Biochemist: Which surface of the target does this nanobody cover? The target is a DUF1971 domain-containing protein from Endozoicomonas, and the sequence may be only one domain of it. I number both chains sequentially, so the nanobody's numbers are not an antibody scheme.
Target: MNSLPDHVMAYKKTPVFTQGSMPPGLLKTHKTKQGVWGVLSVLEGSVVFCPEQEDAKKIKLSAGDQWVIQPDQEHHLELDGLVSCYVEFYK
Starting nanobody: QVQLVESGGGSVQAGGSLRLSCAASGSTSSINSMAWFRQAPGKGREGVAVIAVRKKYADAVKGRFTISQDNAKNTLYLQMNSLKPEDTAMYYCAAGTSYGLFRNRFDPSDYDYWGQGTQVTVSS

Predicted structure:
């Protein structure tokens, strides 16, 4: 049950990334800044959201899907073919 | 495999309040949207409130109903205040694994899992 808190506001949006332009840092373990929420939006293709927590399941996201990234949640993305996606940040 | 169980329904006079609960169990990690729907006798199932990236409410309930969740308990709530006879319906909890840019939040076909419902009856 991943949702934004009622009072956080959007303040930054990334460019649209493709499988060829995906920043390498997103493919390695990382997290948002303290107190910052993300919303990953997939426009085309698919990408896999991989939480780093032990026993956490990978989440495949396809065109039209959105996923809320919690503050301080370590994760990485895995490419599985073509993708267009972006992240919007909230605090 | 997600199971949803609603509770908290009942009878109340107009102006009263009720809180519905929906306990989710099973493989809940892939759920990215949950909603309350309702169905009055002889009518279609209609969306009441959705929680996904953001919360959204049907116009008929804005300002009176509040959707919320407790992640520690895997439980969805609907606080219903200032109840009216028109709110009389069977209320259903729904959960989806796809919530997106191109989908209607209040379309029942967008939800993969459903509870059996809890009756709310509001008398004059």
């Amino acid at each position: 049950m991943n949702s934004l808190p009622d009072h956080v506001m959007a303040y930054k949006k990334t460019p649209v990334f493709t499988q060829g332009s995906m920043p390498p840092g997103l493919l390695k373990t990382h997290k948002t800044k303290q107190g910052v929420w993300g919303v990953l939006s997939v426009l085309e293709g698919s990408v896999v959201f991989c939480p780093e927590q032990e026993d956490a399941k990978k989440i495949k996201l396809s065109a039209g899907d959105q996923w809320v990234i919690q503050p301080d949640q370590e994760h990485h993305l895995e490419l599985d073919g073509l993708v267009s996606c972006y992240v919007e940040f909230y605090k | 495999q997600v199971q949803l169980v609603e509770s908290g329904g009942g009878s109340v006079q107009a102006g009263g309040s009720l809180r519905l609960s929906c306990a989710a169990s099973g493989s809940t990690s892939s759920i990215n949207s949950m909603a309350w729907f309702r169905q009055a006798p002889g009518k279609g199932r209609e969306g009441v409130a959705v929680i996904a990236v953001r919360k959204k409410y049907a116009d008929a309930v804005k300002g009176r109903f509040t959707i919320s969740q407790d992640n520690a308990k895997n439980t969805l709530y609907l606080q219903m205040n200032s109840l009216k006879p028109e709110d009389t319906a069977m209320y259903y909890c729904a959960a989806g694994t796809s919530y997106g840019l191109f989908r209607n939040r209040f379309d029942p076909s967008d939800y993969d899992y459903w509870g059996q419902g809890t009756q709310v009856t509001v008398s004059s």

Structural biologist: It covers the target's N-terminal tail, from Met1 to Asp6 and on to Val8, plus neighboring strands that include Val39 and the stretch from Gly64 to Val68. The binder's CDR1 sits over the target's Met1 and Trp67. CDR2 holds the tail: Val53 pairs backbone to backbone with the target's Leu4, Arg54 reaches backbone at Pro5 and Val8, and Lys55 forms a salt bridge with Asp6. CDR3 runs along Ala63 to Gln66. All of this, including every verdict on binding, is inferred from predicted structures and never from a binding experiment, so whether any design truly binds is unknown.

Biochemist: The first design combines valine 53 to alanine and lysine 55 to leucine in CDR2 with leucine 101 to glutamine in CDR3. Does it bind the target more tightly than the starting nanobody?

Structural biologist: No, binding is predicted to be much weaker, so the start remains the current lead. Val53 lies against the target's Leu4, Val39, Gln66 and Val68, Lys55 pairs with Asp6, and Leu101 rests on Gln66. The model places the new complex too uncertainly to read its contacts. Plausibly, lost greasy surface and a lost charge both hurt, but the three substitutions can't be separated.

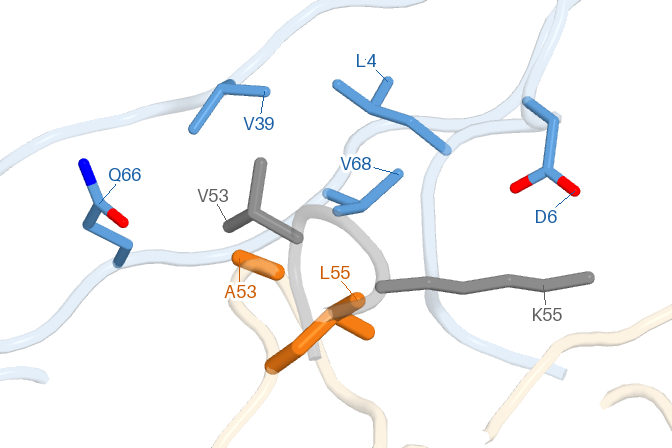
Valine 53 to alanine and lysine 55 to leucine, old side chains in gray and new ones in orange, with the target's Leu4, Asp6, Val39, Gln66 and Val68 in blue. The close-ups each come from a single predicted structure, whose polar contacts are dashed; some don't hold up in repeat predictions, and the text doesn't count them.

Biochemist: Now CDR1, serine 33 to alanine. Does the binder attach to the target better than before?

Structural biologist: Yes, it is predicted to attach better, and alanine 33 is carried forward in the new lead. Ser33 has no steady partner on the target, while Ala33 just grazes Met1. Elsewhere, the binder's Leu101 now also rests on Gly64, and Lys55 loses some side-chain contact with Asp6 but keeps its salt bridge. A likely reason is that a small nonpolar group suits a spot beside methionine better than an unpaired hydroxyl.

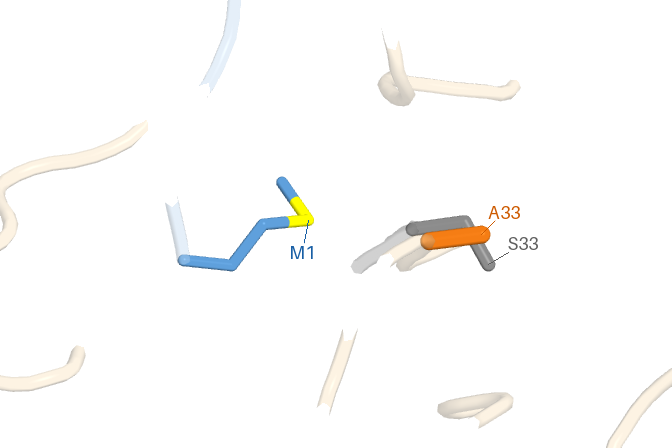
Serine 33 to alanine, beside the target's Met1.

Biochemist: Staying in CDR1, is methionine 34 to isoleucine likely to make the binder stickier?

Structural biologist: No, it is predicted to be less sticky, so the lead stands. The contacts don't really explain it. Ile34 touches the target's Met1 more fully than Met34 did, and the binder's Asn71 gains contact there too. Against that, Ile51 loses its contact with the target's Ser3.

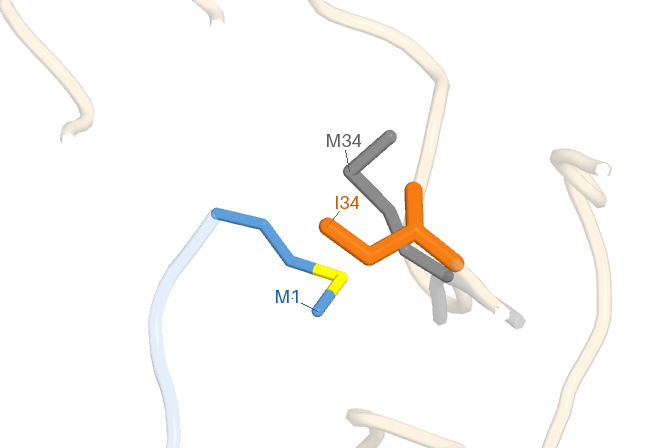
Methionine 34 to isoleucine, beside the target's Met1.

Biochemist: Aspartate 110 to glycine, toward the end of CDR3: is it an upgrade over the current lead?

Structural biologist: No, it is a sideways move by prediction, and it isn't carried forward. Neither Asp110 nor Gly110 has a steady contact with the target, which probably explains why even losing a charge makes little difference.

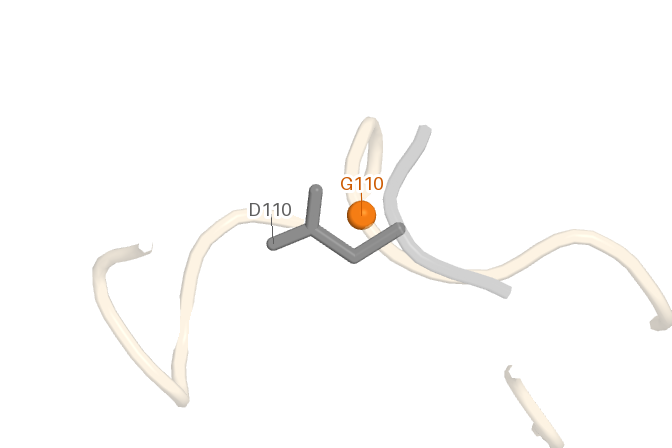
Aspartate 110 to glycine, with no target residue close enough to be drawn.

Biochemist: If we introduce phenylalanine 102 to leucine in CDR3, should we expect the binder to improve?

Structural biologist: No, expect a large decline in predicted binding; the lead keeps its phenylalanine. Phe102 lies across the target's Leu43, Ala63 and Gly64, whereas Leu102 only brushes Gly64. The binder's Asn32 also loses its side-chain hydrogen bond to the backbone of Gln66. Leucine is greasy too, so the likely shortfall is the breadth of the aromatic ring.

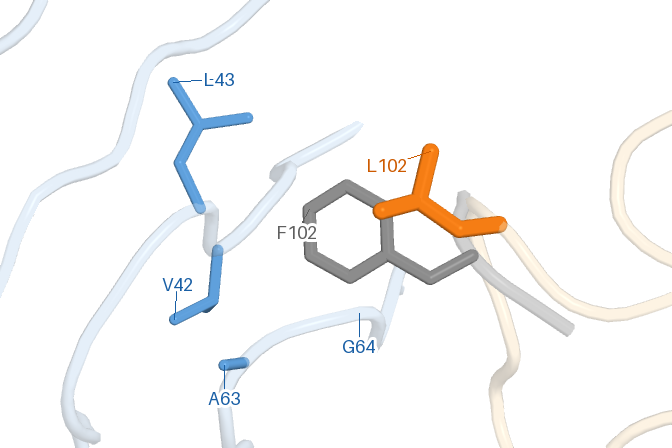
Phenylalanine 102 to leucine, near the target's Val42, Leu43, Ala63 and Gly64.

Biochemist: Arginine 54 to glutamine, glycine 100 to tyrosine and phenylalanine 102 to glutamine, all together: keep or toss?

Structural biologist: Toss; predicted binding worsens greatly. In the lead, Arg54 rests on the target's Leu4 and hydrogen-bonds to the backbone of Pro5 and Val8, Gly100 skims Gly64 and Gln66, and Phe102 makes its broad contact. The new arrangement is too uncertain to compare. Polar glutamine is a poor stand-in for an aromatic ring, which may contribute, but the blame can't be divided among the three.

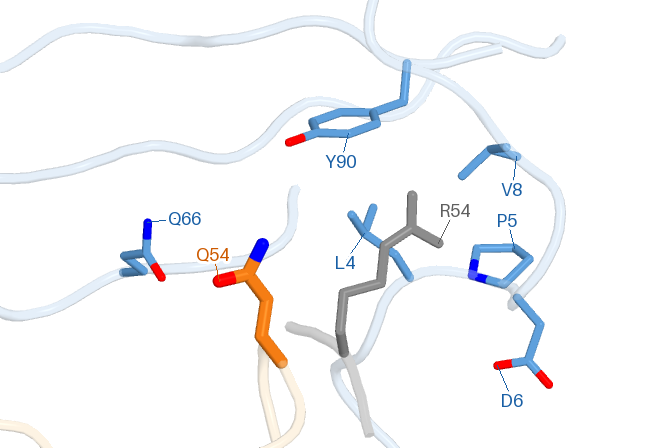
Arginine 54 to glutamine, near the target's Leu4, Pro5, Asp6, Val8, Gln66 and Tyr90.

Biochemist: What about serine 98 to aspartate in CDR3? Does this variant bind more tightly than the current lead?

Structural biologist: No, binding is predicted to be far weaker, and the lead is unchanged. Ser98 lightly touches the target's Asp65. The variant has no reliable modelled placement, but the likely problem is simple: aspartate brings a negative charge up to another negative charge.

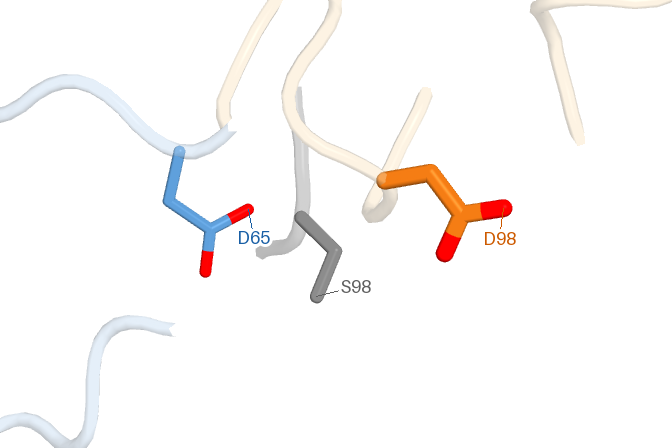
Serine 98 to aspartate, facing the target's Asp65.

Biochemist: Next is a trio: alanine 33 to glycine, valine 53 to leucine and arginine 54 to glycine. Does the binder attach better than before?

Structural biologist: No, it is predicted to attach much less well, so none of the three is kept. Ala33 grazes Met1, Val53 fills a nonpolar spot, and Arg54 holds the tail's backbone. Glycine at 54 has no side chain to do that job, which may matter, but the new contacts can't be read with confidence and the effects are mixed.

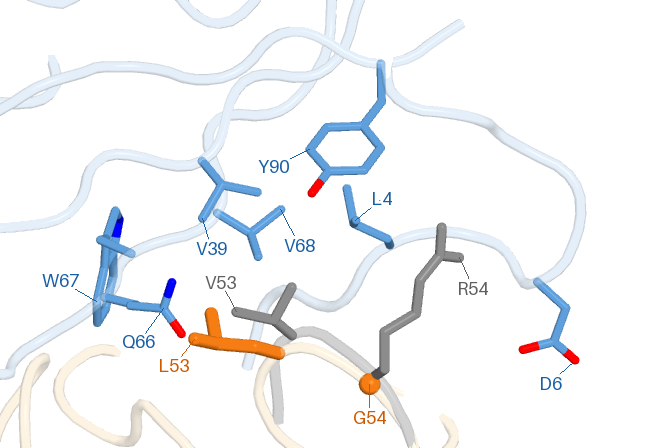
Valine 53 to leucine and arginine 54 to glycine, laid onto the earlier design's pose, near the target's Leu4, Asp6, Val39, Gln66, Trp67, Val68 and Tyr90.

Biochemist: Then take valine 53 to leucine alone. Is it likely to make the binder stickier?

Structural biologist: No, it is likely much less sticky by prediction, and valine stays in the lead. This substitution is therefore enough by itself for a large predicted loss. Val53 touches the target's Leu4, Val39, Gln66 and Val68. Leucine is equally greasy but larger, so the space is probably too tight for it, though the uncertain model doesn't show the clash directly.

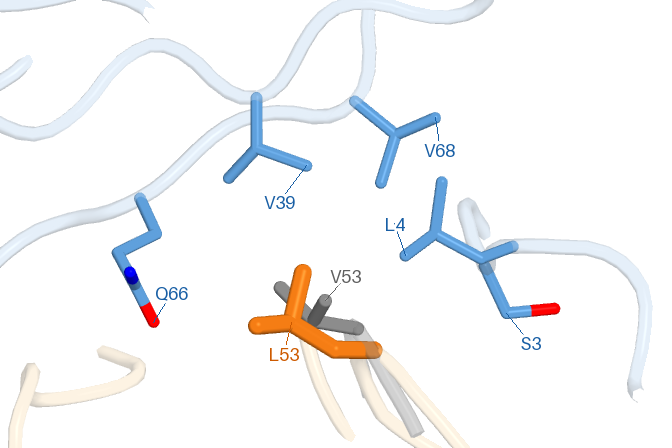
Valine 53 to leucine, near the target's Ser3, Leu4, Val39, Gln66 and Val68.

Biochemist: Alanine 33 to tyrosine puts a ring near the target's Met1. Is that an upgrade?

Structural biologist: No, it is a steep predicted downgrade, and alanine 33 stays. Ala33 only grazes Met1, and no trustworthy position emerges for Tyr33. Since this spot accepts serine and does better with alanine, the likely trouble is tyrosine's bulk.

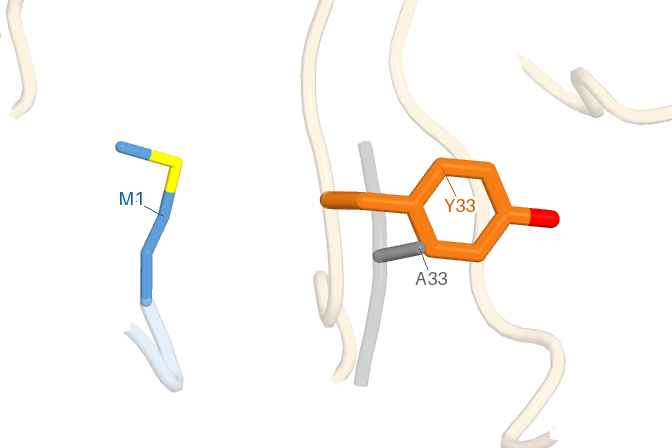
Alanine 33 to tyrosine, beside the target's Met1.

Biochemist: Valine 53 to threonine nearly preserves the size. Should we expect improvement?

Structural biologist: No, expect a large decline in predicted binding; the lead is unchanged. Thr53 keeps the backbone pairing with the target's Leu4 and still touches Gln66 and Val68, but its side-chain contact with Leu4 and Val39 is gone. Threonine's hydroxyl probably fits poorly in such a nonpolar patch.

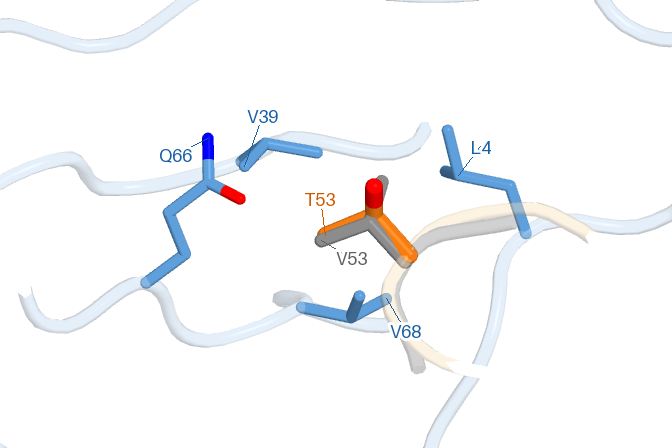
Valine 53 to threonine, near the target's Leu4, Val39, Gln66 and Val68.

Biochemist: Isoleucine 31 to valine, alanine 52 to isoleucine and tyrosine 99 to arginine, spread across the three loops: keep or toss?

Structural biologist: Toss; predicted binding worsens greatly. In the lead, Ile31 rests on the target's Met1, Ala52 skims Asn2 and Ser3, and Tyr99 pairs backbone to backbone with Gln66. The variant's placement is too doubtful to show which of these fails, so the contacts don't explain the loss.

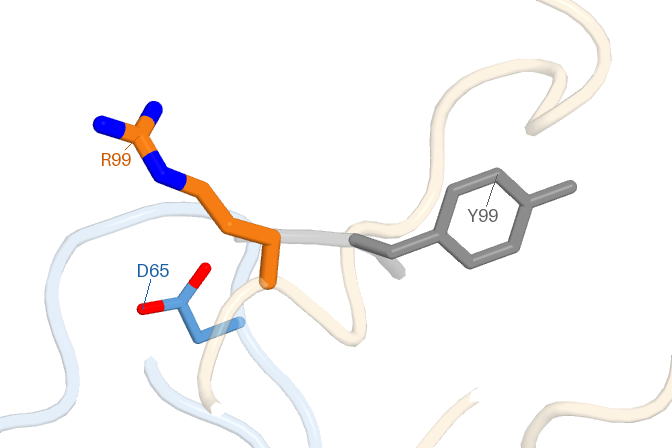
Tyrosine 99 to arginine, near the target's Asp65.

Biochemist: Asparagine 32 to leucine, threonine 97 to tyrosine and glycine 100 to arginine: does this design bind more tightly?

Structural biologist: No, binding is predicted to be far weaker, and the lead stands. Asn32 rests on the target's Trp67 and hydrogen-bonds to the backbone of Gln66. Leu32 touches Leu61, Asp65 and Trp67 but can't make that bond with its side chain. Tyr97 loses a light touch on Asp65. New hydrogen bonds, from Arg100 to the backbone of Ala63 and from the backbone of Tyr99 to Asp65, evidently don't compensate. The lost polar contact is a plausible cause, not an isolated one.

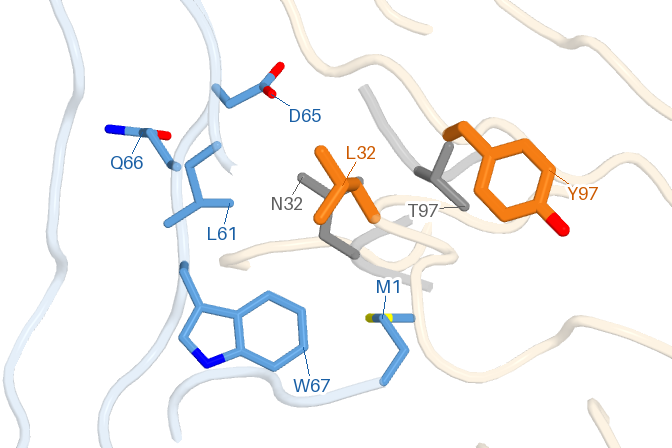
Asparagine 32 to leucine and threonine 97 to tyrosine, near the target's Met1, Leu61, Asp65, Gln66 and Trp67.

Biochemist: Isoleucine 31 to leucine, tyrosine 99 to phenylalanine and aspartate 110 to glycine: does the binder attach better than before?

Structural biologist: Yes, it is predicted to attach better, and all three join alanine 33 in the new lead. Leu31 lightly touches the target's Met1 and Trp67, where Ile31 rested on Met1 alone. Phe99 keeps the backbone pairing with Gln66, and Gly110 remains clear of the target. Ile51 does lose its contact with Ser3. Glycine 110 alone was neutral, so the gain probably comes from position 31, position 99 or both. Tyr99's hydroxyl had no recorded target partner, so losing it may cost little.

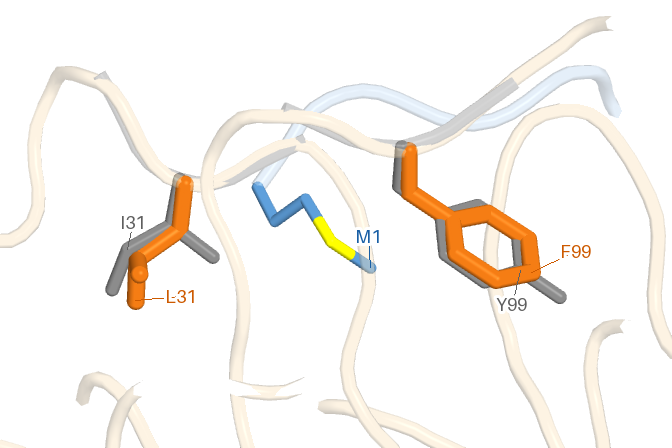
Tyrosine 99 to phenylalanine and isoleucine 31 to leucine, near the target's Met1.

Biochemist: On that lead, asparagine 32 to glutamine, alanine 33 to isoleucine and phenylalanine 102 to lysine: stickier?

Structural biologist: No, it is likely much less sticky by prediction, so the lead is kept. Asn32 holds the backbone of Gln66 and rests on Trp67, Ala33 grazes Met1, and Phe102 covers Ala63 and Gly64. The replacement contacts are too uncertain to interpret. Swapping an aromatic ring for a charged chain is a likely contributor, but no single substitution can be blamed.

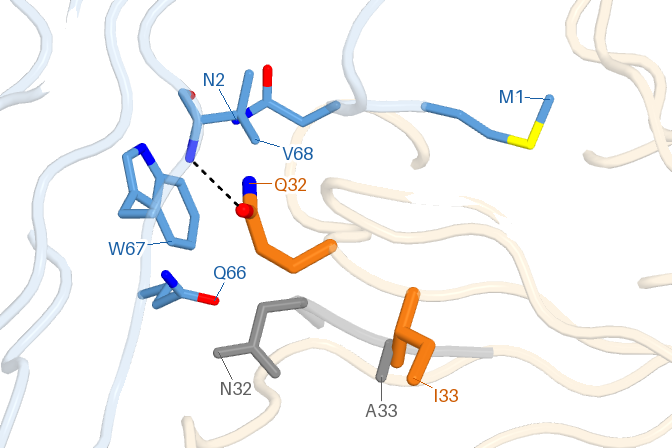
Asparagine 32 to glutamine and alanine 33 to isoleucine, near the target's Met1, Asn2, Gln66, Trp67 and Val68.

Biochemist: Serine 98 to tyrosine adds size without charge. Is that an upgrade?

Structural biologist: No, it is a predicted downgrade, though not a drastic one, and serine stays. Tyr98 touches the target's Asp65 as lightly as Ser98 did, but neighboring Phe99 loses its backbone pairing with Gln66. The larger side chain may be disturbing the loop.

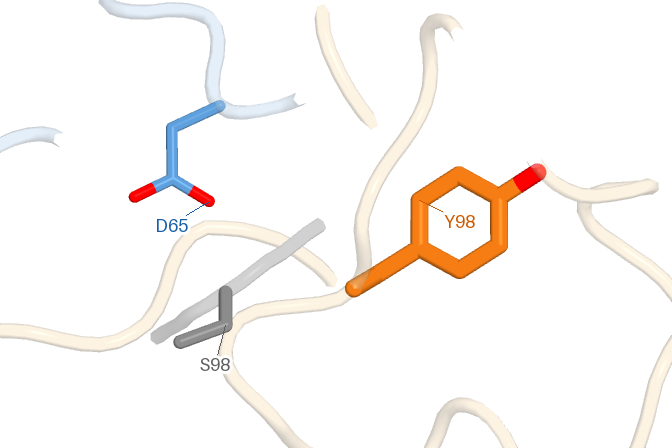
Serine 98 to tyrosine, near the target's Asp65.

Biochemist: Valine 53 to alanine, lysine 55 to arginine and glycine 100 to serine: should we expect improvement?

Structural biologist: No, expect a large decline in predicted binding; the lead is unchanged. Arg55 preserves the salt bridge with the target's Asp6, and Ala53 preserves the backbone pairing with Leu4. But Ala53 touches only Val39 with its side chain, Ser100 no longer reaches Gln66, Arg54 loses its bond to Pro5, and Phe99 loses its pairing with Gln66. Alanine is probably too small to fill valine's place, though the three changes remain entangled.

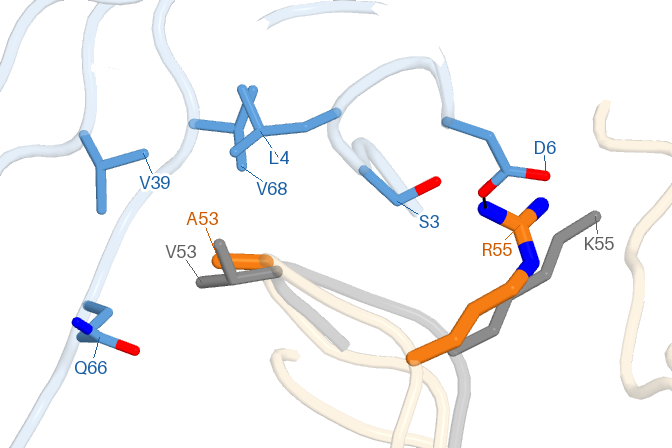
Valine 53 to alanine and lysine 55 to arginine, near the target's Ser3, Leu4, Asp6, Val39, Gln66 and Val68.

Biochemist: Arginine 54 to glutamine, phenylalanine 99 to tyrosine and glycine 100 to serine: keep or toss?

Structural biologist: Toss; predicted binding worsens greatly. Gln54 still rests on the target's Leu4 but loses both hydrogen bonds to the tail's backbone, at Pro5 and Val8. Tyr99 loses the backbone pairing with Gln66, and Ser100 touches only Gly64. The binder's Gln69 gains contact with Met1, which isn't enough. Glutamine's shorter, uncharged chain is a likely factor, but not a proven sole cause.

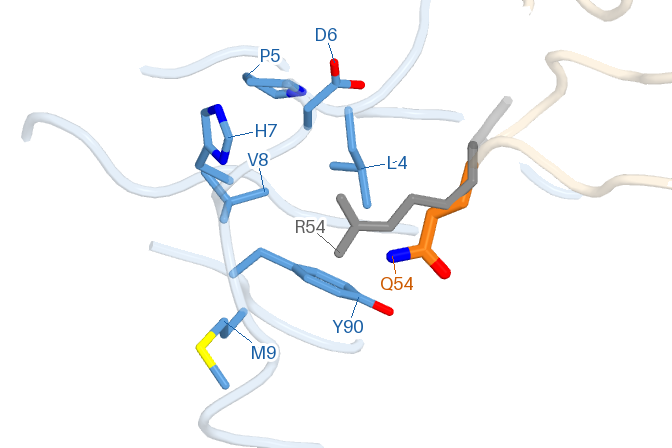
Arginine 54 to glutamine, near the target's Leu4, Pro5, Asp6, His7, Val8, Met9 and Tyr90.

Biochemist: And asparagine 32 to alanine, isoleucine 51 to proline and lysine 55 to threonine: does this one bind more tightly?

Structural biologist: No, binding is predicted to be far weaker, so the lead stays. The whole binder shifts on the target. Ala32 still rests on Trp67 but loses the hydrogen bond to Gln66, Pro51 leaves Met1, and Thr55 gives up the salt bridge with Asp6. Some contacts with Met1 and Ser3 form in exchange. Losing a charge pair and a polar anchor together plausibly outweighs them, though their shares are unknown.

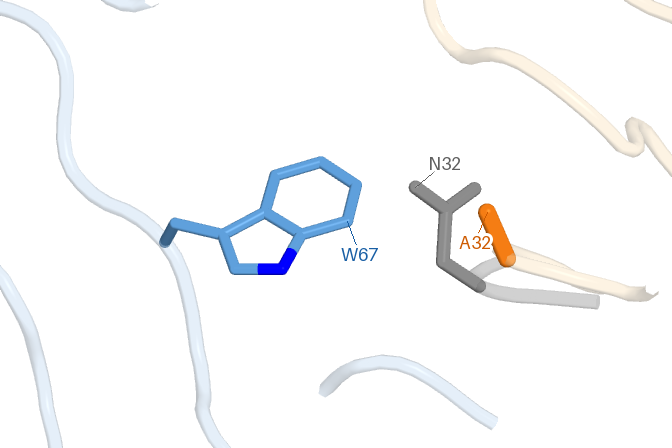
Asparagine 32 to alanine, the old binder laid onto the new pose, near the target's Trp67.

Biochemist: Which design finishes best, and what does it carry?

Structural biologist: The best is the lead with leucine 31, alanine 33, phenylalanine 99 and glycine 110. It is predicted to bind far better than the start, with moderate confidence in the modelled interface.
Best design: QVQLVESGGGSVQAGGSLRLSCAASGSTSSLNAMAWFRQAPGKGREGVAVIAVRKKYADAVKGRFTISQDNAKNTLYLQMNSLKPEDTAMYYCAAGTSFGLFRNRFDPSGYDYWGQGTQVTVSS

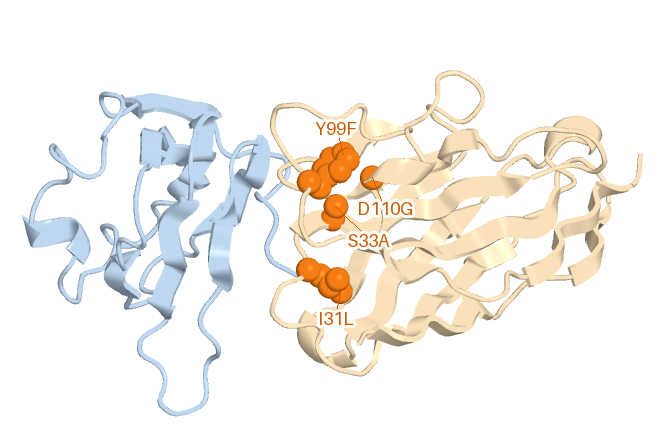
The whole final complex, target in pale blue and binder in pale orange, with the side chains that differ from the start as orange spheres.

Biochemist: So what does this target want from a binder?

Structural biologist: The predictions favor a compact, nonpolar side chain at 53: leucine and threonine each fail alone, and alanine appears only in losing combinations. They favor an aromatic ring at 102, since leucine alone costs a lot. At 33 they favor alanine over serine and warn against tyrosine. At 98, small and uncharged looks best: aspartate loses heavily facing Asp65, tyrosine less so. Methionine is preferred to isoleucine at 34.

Other lessons are softer because the substitutions came together. Keep asparagine at 32 for the backbone of Gln66, arginine at 54 for the tail's backbone, and a positive charge at 55 for Asp6. Leave glycine at 100, where every replacement tried sat in a losing combination. Protect the CDR3 backbone pairing with Gly64 and Gln66, through positions 101 and 99. Position 110 looks free to vary, at least to glycine. Above all, avoid bulk in tight spots, polarity in greasy ones, and negative charge near Asp65.